# Side-chain replacements in a minibinder against a Streptomyces PDZ domain-containing protein

## The starting design and its pose

The target is a PDZ domain-containing protein from Streptomyces, possibly one domain of the full protein, and the binder is a 94-residue minibinder. All structures and binding outcomes described here are computational estimates, and none has been measured.

Target sequence: MSIAPDGSSAGFSVTGNNWVWSRPWKVDVVAAHDAPMAGGRFTGSLTFEGVTVDWTVNITQGTPGAFGGYVSSVPGGGGARVRFVDPDLNAAAAGFKDKDIITSVDGQPVTSVPSLNGILAGKRAGTTVPVGITRNGTQMTLQYTIDE

Starting binder sequence: MRLKITKIDLNKSIIIDLDGLTDIDRDQVFDKIDEESKNWSEKDQQIVKSIVSNTLKADEKGELNVPLYRGVYEDDDGSKFLIEITDEKLLLLQ

In silico complex, binder last:
């Protein structure tokens, strides 16, 4: 099974010798929030040695991500500084603290609040990503399940 | 326009001017909260920060459409905060 990275198409391929040939196959996929389509249902069939197996792929668009607290821009493109961590959201569970400076999300540089918000909004809420921060001058990485 | 949050049992208030805030001013608002609430419980400090965070987010989105507000927040352990959003012009007339 292959799914185009942008969610615009789905393909089906079969490898190996231990398949269940008489069952329909169904795959549910949650795409990134900014995927170019709102979602779709893709169907098809695979025939091998006289047996046909139907397949269905459902793609739904994910919920946009947001930071679970309040951030401010560090002057000069220095990142986004945490000023409030909502104790009921995933940012608290990830270990963010007041005055942490967010400098990257999933390898993407963060230079300001708008850059942080843009990166998170393009990702699916509920996805766990590495977030680079500076805390008291020390660089570290938190595993953050993105809030909505 | 301004936000005033009063911890009722202490009769102490934190006052934030909402007009014309820049990114630098917003960061400094949280420094002001830290200093003015430093002797309060950690839970009460988080309540104040939550109220301020939500107000600033609403202002940034242009969603703050209630120019006058006066209400009391009470948490589970009985701590009470008076929350007031007032027109700055009314204060100049006093």

The binder lays two helices against the target. On helix 1, Asp27, Asp31 and Asp34 form salt bridges with the target's Arg83. Asp27 also reaches target residues Arg81 and Ser72, Asp34 lies near the like-charged target Asp98, and Phe30 rests against target Tyr70 and Arg83.

Helix 2 covers two aromatic rings. Lys49, Ser50 and Ser53 contact the target's Phe84, while Ser53, Leu56, Lys57 and Glu60 surround its Tyr70. Lys49 also pairs with target Asp98, and Lys57 hydrogen bonds to the backbone of target Gly69.

Each trial makes one replacement in the current lead, the best design so far, and is judged against it.

## The aromatic surface of Tyr70 and Phe84

Trial 1 changes phenylalanine 30 to methionine, following which the binder is predicted to hold the target far less tightly. Phe30 lies against the target's Tyr70 and Arg83, whereas the methionine variant has no reliable pose. A flat, rigid ring suits both an aromatic neighbour and an arginine, and a flexible chain probably cannot give the same support.

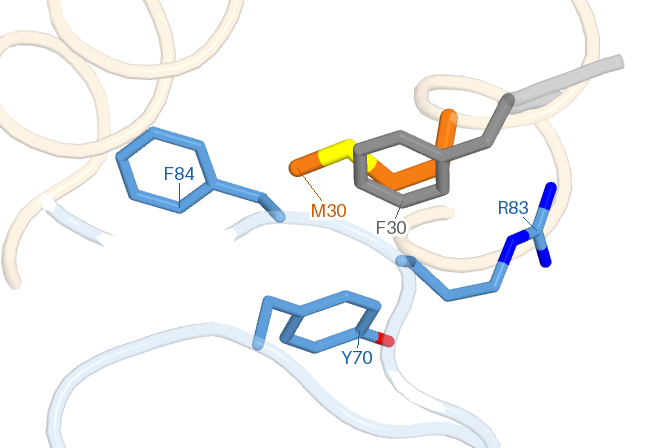
Phenylalanine 30 to methionine beside target Tyr70, Arg83 and Phe84, with the old side chain in gray, the new one in orange and target residues in blue. Throughout, dashed lines are the polar contacts of just the one model drawn; some don't hold up in repeat predictions, and the text doesn't count them.

When trial 2 introduces serine 50 to methionine, modelled binding declines. Both side chains touch the target's Phe84 from helix 2, so the longer one finds no new partner. Methionine often pairs well with aromatic rings, but this close approach may favor a smaller residue.

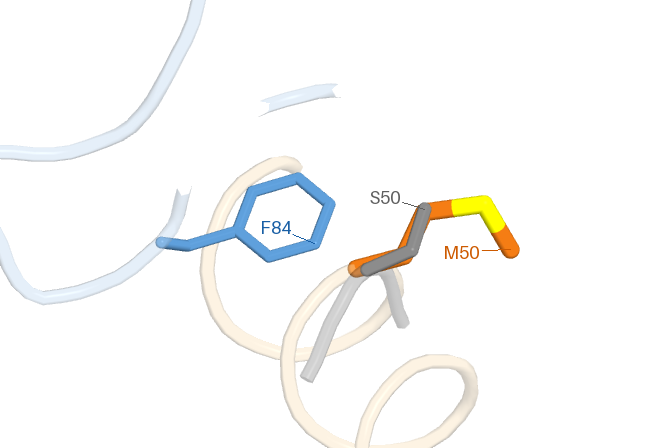
Serine 50 to methionine, shown with target Phe84.

By the model's reckoning, the serine 53 to methionine variant of trial 3 is a weaker binder than the current lead. Ser53 touches both target rings, but Met53 keeps only Phe84, and the binder shifts. Its Arg26 and Asp27 gain contacts with Tyr70, and its Phe30 with Phe84. However, Asp27 loses its salt bridges to target Arg81 and Arg83 and its backbone hydrogen bond to Arg83. Added bulk on helix 2 thus seems to pull helix 1 out of register.

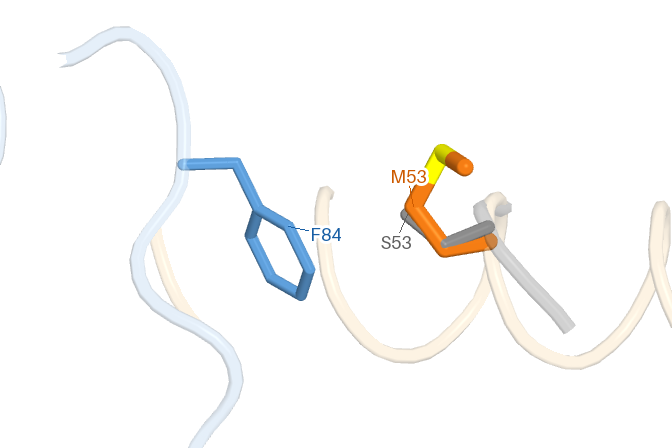
Serine 53 to methionine beside target Phe84, with the old binder laid onto the new pose.

## The Pro87 edge and binder strand 3

In trial 4, predicted affinity following glutamine 46 to asparagine turns out higher. Gln46, on helix 2, only grazes the target's Phe84 and Val85. Asn46 settles against Phe84 and the loop residue Pro87, and the binder's Asp27 gains packing against target Arg83. The same amide on a chain one carbon shorter appears to fit this edge more closely. The variant becomes the current lead.

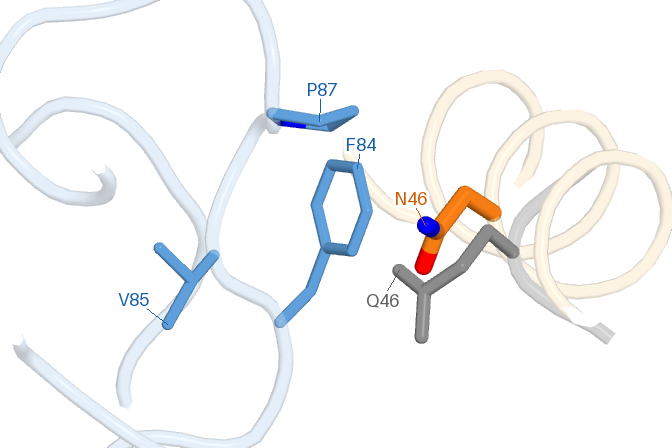
Glutamine 46 to asparagine, shown with target Phe84, Val85 and Pro87.

Following aspartate 75 to serine in trial 5, the binder is expected to bind more tightly. Position 75 lies on strand 3 and makes no lasting target contact with either side chain. The one gain is elsewhere, between binder Asp23 and target Ser73. Removing a negative charge may act indirectly, but the contacts do not establish a cause. Ser75 joins Asn46 in the current lead.

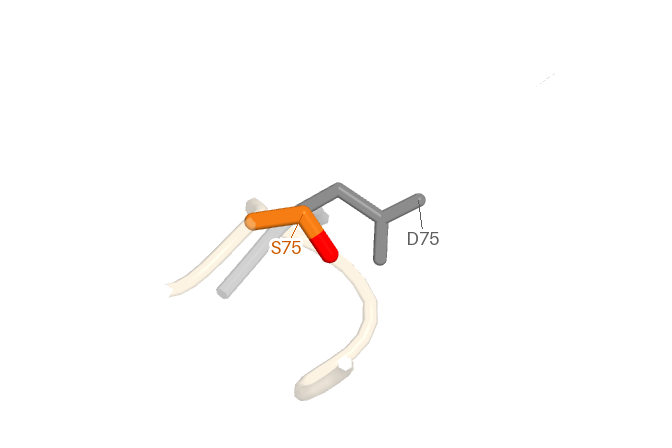
Aspartate 75 to serine, with no target residue close enough to be drawn.

## The arginine pair and the Pro87 edge

When aspartate 27 to serine is introduced in trial 6, computed binding falls sharply. Asp27 bridges to the target's Arg81 and Arg83, hydrogen bonds to Ser72, and packs against Ser72 and Arg83. Serine retains the backbone hydrogen bond to Arg83 and makes another hydrogen bond to it, but both salt bridges disappear. Binder Ser53 gains contact with target Phe84, while Glu60 loses packing against Tyr70. A neutral hydroxyl seems a poor substitute for a carboxylate facing two positive charges.

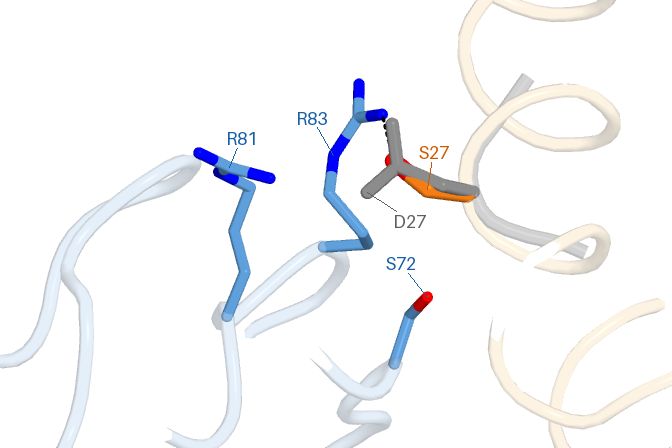
Aspartate 27 to serine, shown with target Ser72, Arg81 and Arg83.

The model rates aspartate 27 to glycine, in trial 7, as a much weaker binder than the current lead. Only the backbone hydrogen bond to target Arg83 survives at this position. The binder's Ile24 and Arg26 pick up contacts, but Asp23, Asn46 and Lys57 each lose one. Glycine offers the arginines no charge and may also loosen the helix.

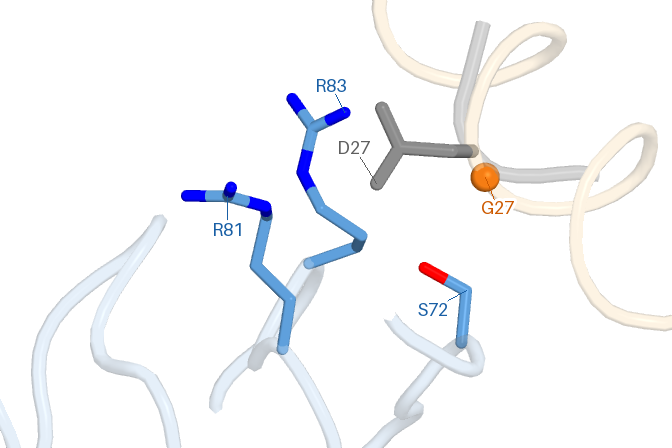
Aspartate 27 to glycine, shown with target Ser72, Arg81 and Arg83.

Trial 8 returns asparagine 46 to glutamine, and predicted affinity turns out far lower. The snug contact with target Phe84 and Pro87 reverts to a light brush against Phe84 and Val85. Binder Asp27 loses its packing on Arg83, and Lys57 leaves target Gly69 and Tyr70, although Lys49 regains its salt bridge to Asp98. The shorter amide is therefore favored with either aspartate or serine at position 75.

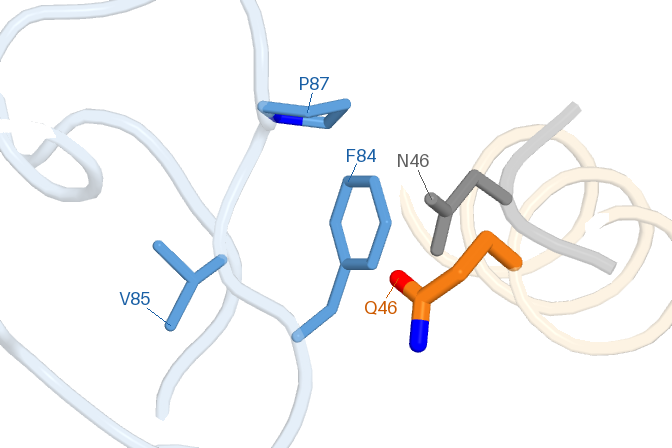
Asparagine 46 to glutamine, shown with target Phe84, Val85 and Pro87.

Following aspartate 27 to proline in trial 9, the binder is predicted to bind far less tightly. The network with target Ser72, Arg81 and Arg83 gives way to a complex that cannot be placed with confidence. Proline removes the charge and, lacking a backbone amide hydrogen, may distort helix 1 as well.

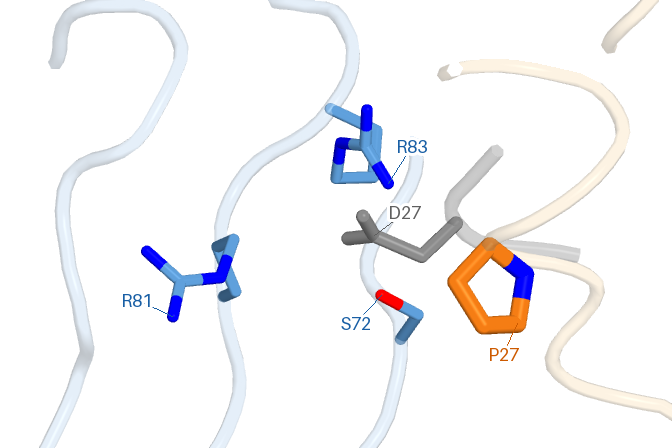
Aspartate 27 to proline, shown with target Ser72, Arg81 and Arg83.

With aspartate 27 to leucine in trial 10, modelled binding declines steeply, and again no dependable pose emerges. Leucine is branched like aspartate and suits a helix, yet its side chain can form neither salt bridges nor hydrogen bonds. All four replacements here remove the carboxylate, which makes its loss the likeliest shared cause.

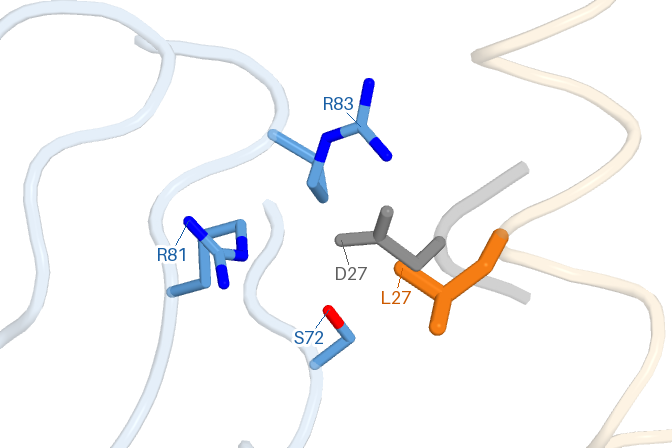
Aspartate 27 to leucine, shown with target Ser72, Arg81 and Arg83.

## Helix 2 over the aromatic rings

By the model's estimate, the serine 50 to tryptophan variant of trial 11 binds much more weakly than the current lead. Tryptophan touches the target's Phe84, as serine does, without adding a partner, and binder Asp23 loses target Ser73. Together with the methionine result, this suggests that position 50 has little room for bulk.

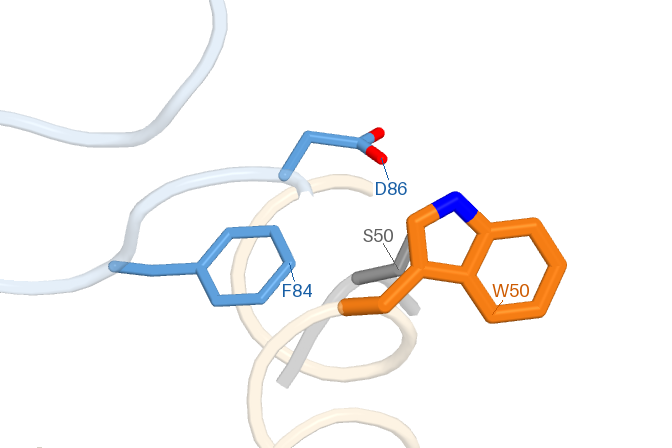
Serine 50 to tryptophan, shown with target Phe84 and Asp86.

In trial 12, computed affinity following leucine 56 to isoleucine is far lower. Both isomers contact the target's Tyr70, but three distant contacts vanish: binder Asp23 with Ser73, Asp27 packing on Arg83, and Asn46 with Pro87. The salt bridge from Lys49 to target Asp98 reappears without making up the loss. Branching nearer the backbone may alter how helix 2 sits, although the local contact alone does not explain so large an effect.

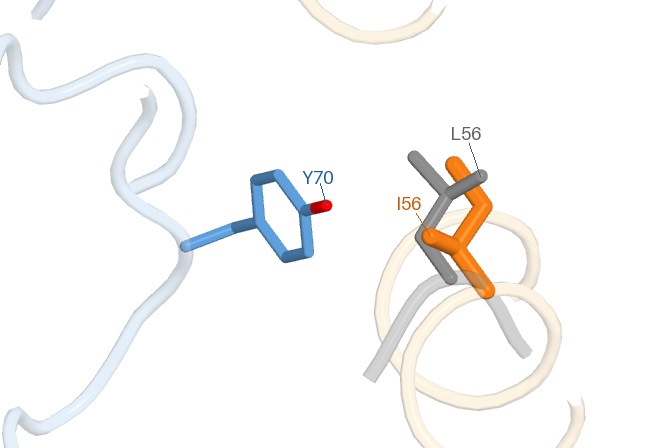
Leucine 56 to isoleucine, shown with target Tyr70.

## Helix 1 along Ser73 and Arg83

Following aspartate 23 to glutamine in trial 13, the binder is expected to bind less tightly. Glutamine preserves the contact with target Ser73 and adds a hydrogen bond to its backbone, but binder Asp27 no longer packs against Ser72. The new bond may come at the cost of this neighbour's fit, or the lost negative charge may matter.

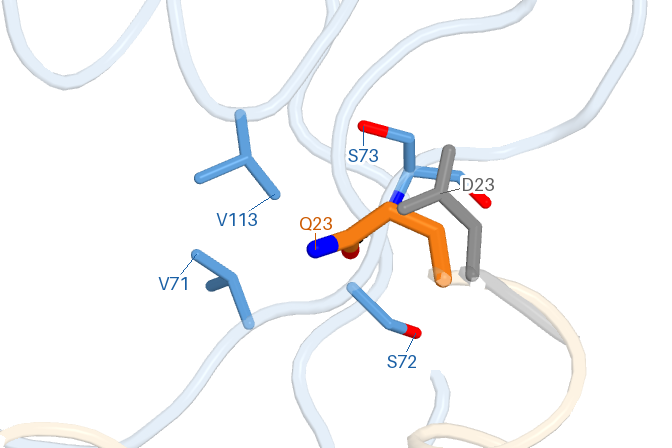
Aspartate 23 to glutamine, shown with target Val71, Ser72, Ser73 and Val113.

When trial 14 introduces aspartate 31 to leucine, predicted binding drops greatly. Asp31, one helical turn from Asp27, forms a second salt bridge to the target's Arg83, and without it the pose is uncertain. The arginine appears to need both acidic partners, and a hydrocarbon cannot balance its charge.

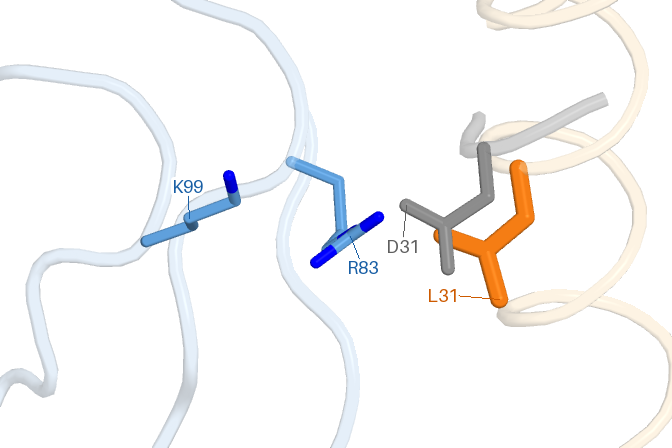
Aspartate 31 to leucine, shown with target Arg83 and Lys99.

## The Phe84 flank and the loop after strand 3

The model judges lysine 49 to valine, in trial 15, a far weaker binder than the current lead. Lys49 lies against the target's Phe84 with no salt bridge in the current lead, and the valine variant has no trustworthy pose. Lysine's long hydrocarbon stem probably supplies packing that the short valine cannot reach, and valine is also less suited to a helix.

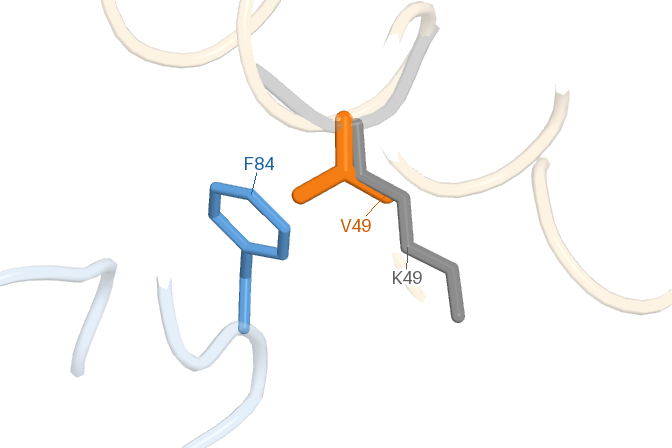
Lysine 49 to valine beside target Phe84, with the variant laid onto the earlier design's pose.

In trial 16, predicted affinity following aspartate 76 to lysine turns out much lower. Asp76, in a binder loop, has no stable target contact, whereas Lys76 touches target Asp88 without forming a salt bridge. Binder Arg26, Glu42 and Lys43 gain contacts with target Tyr70, Lys97 and Pro87, respectively. Meanwhile, Asp23, Asp27 and Ser53 lose packing against Ser73, Ser72 and Tyr70. The charge reversal seems to trade established contacts for less useful ones.

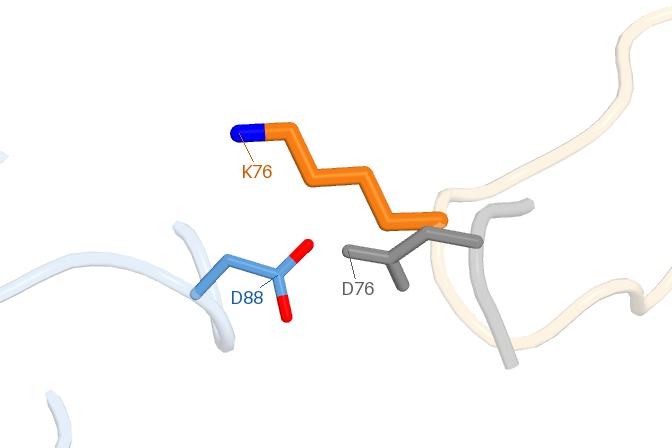
Aspartate 76 to lysine beside target Asp88, with the old binder laid onto the new pose.

## The resulting design

The best design overall comes from trial 5 and carries glutamine 46 to asparagine and aspartate 75 to serine. It is predicted to bind far better than the starting design, and its interface is modelled with confidence.

Final binder sequence: MRLKITKIDLNKSIIIDLDGLTDIDRDQVFDKIDEESKNWSEKDQNIVKSIVSNTLKADEKGELNVPLYRGVYESDDGSKFLIEITDEKLLLLQ

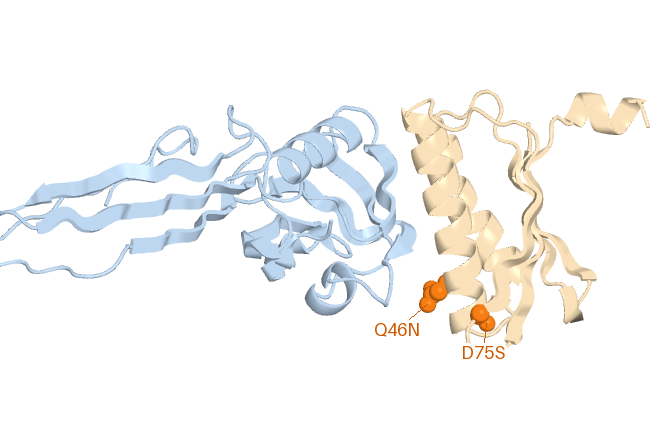
The whole final complex, with the target in pale blue, the binder in pale orange and the side chains that differ from the start as orange spheres.

## What the target wants from a binder

The predictions favor acidic side chains facing the target's arginines. Binder Asp27 serves Arg81, Arg83 and Ser72, and Asp31 reinforces the hold on Arg83. Beside them, position 30 favors the ring of phenylalanine, which in the final design touches Tyr70, Arg83 and Phe84.

Over the target's aromatic rings, the predictions favor exact fit above added bulk. They prefer small serines at binder positions 50 and 53, leucine at 56, the long lysine at 49, and asparagine at 46 against Phe84 and Pro87. Lys57 and Glu60 add hydrogen bonds around Gly69 and Tyr70, though neither is varied here. At the margins, aspartate is preferred at 23 and 76 and serine at 75, for less certain reasons.

The changes to avoid, on these predictions, are neutralizing positions 27 or 31, enlarging 50 or 53, and placing side chains that branch next to the backbone at 49 or 56. A new hydrogen bond or salt bridge is no assurance of better computed binding when it disturbs the existing fit.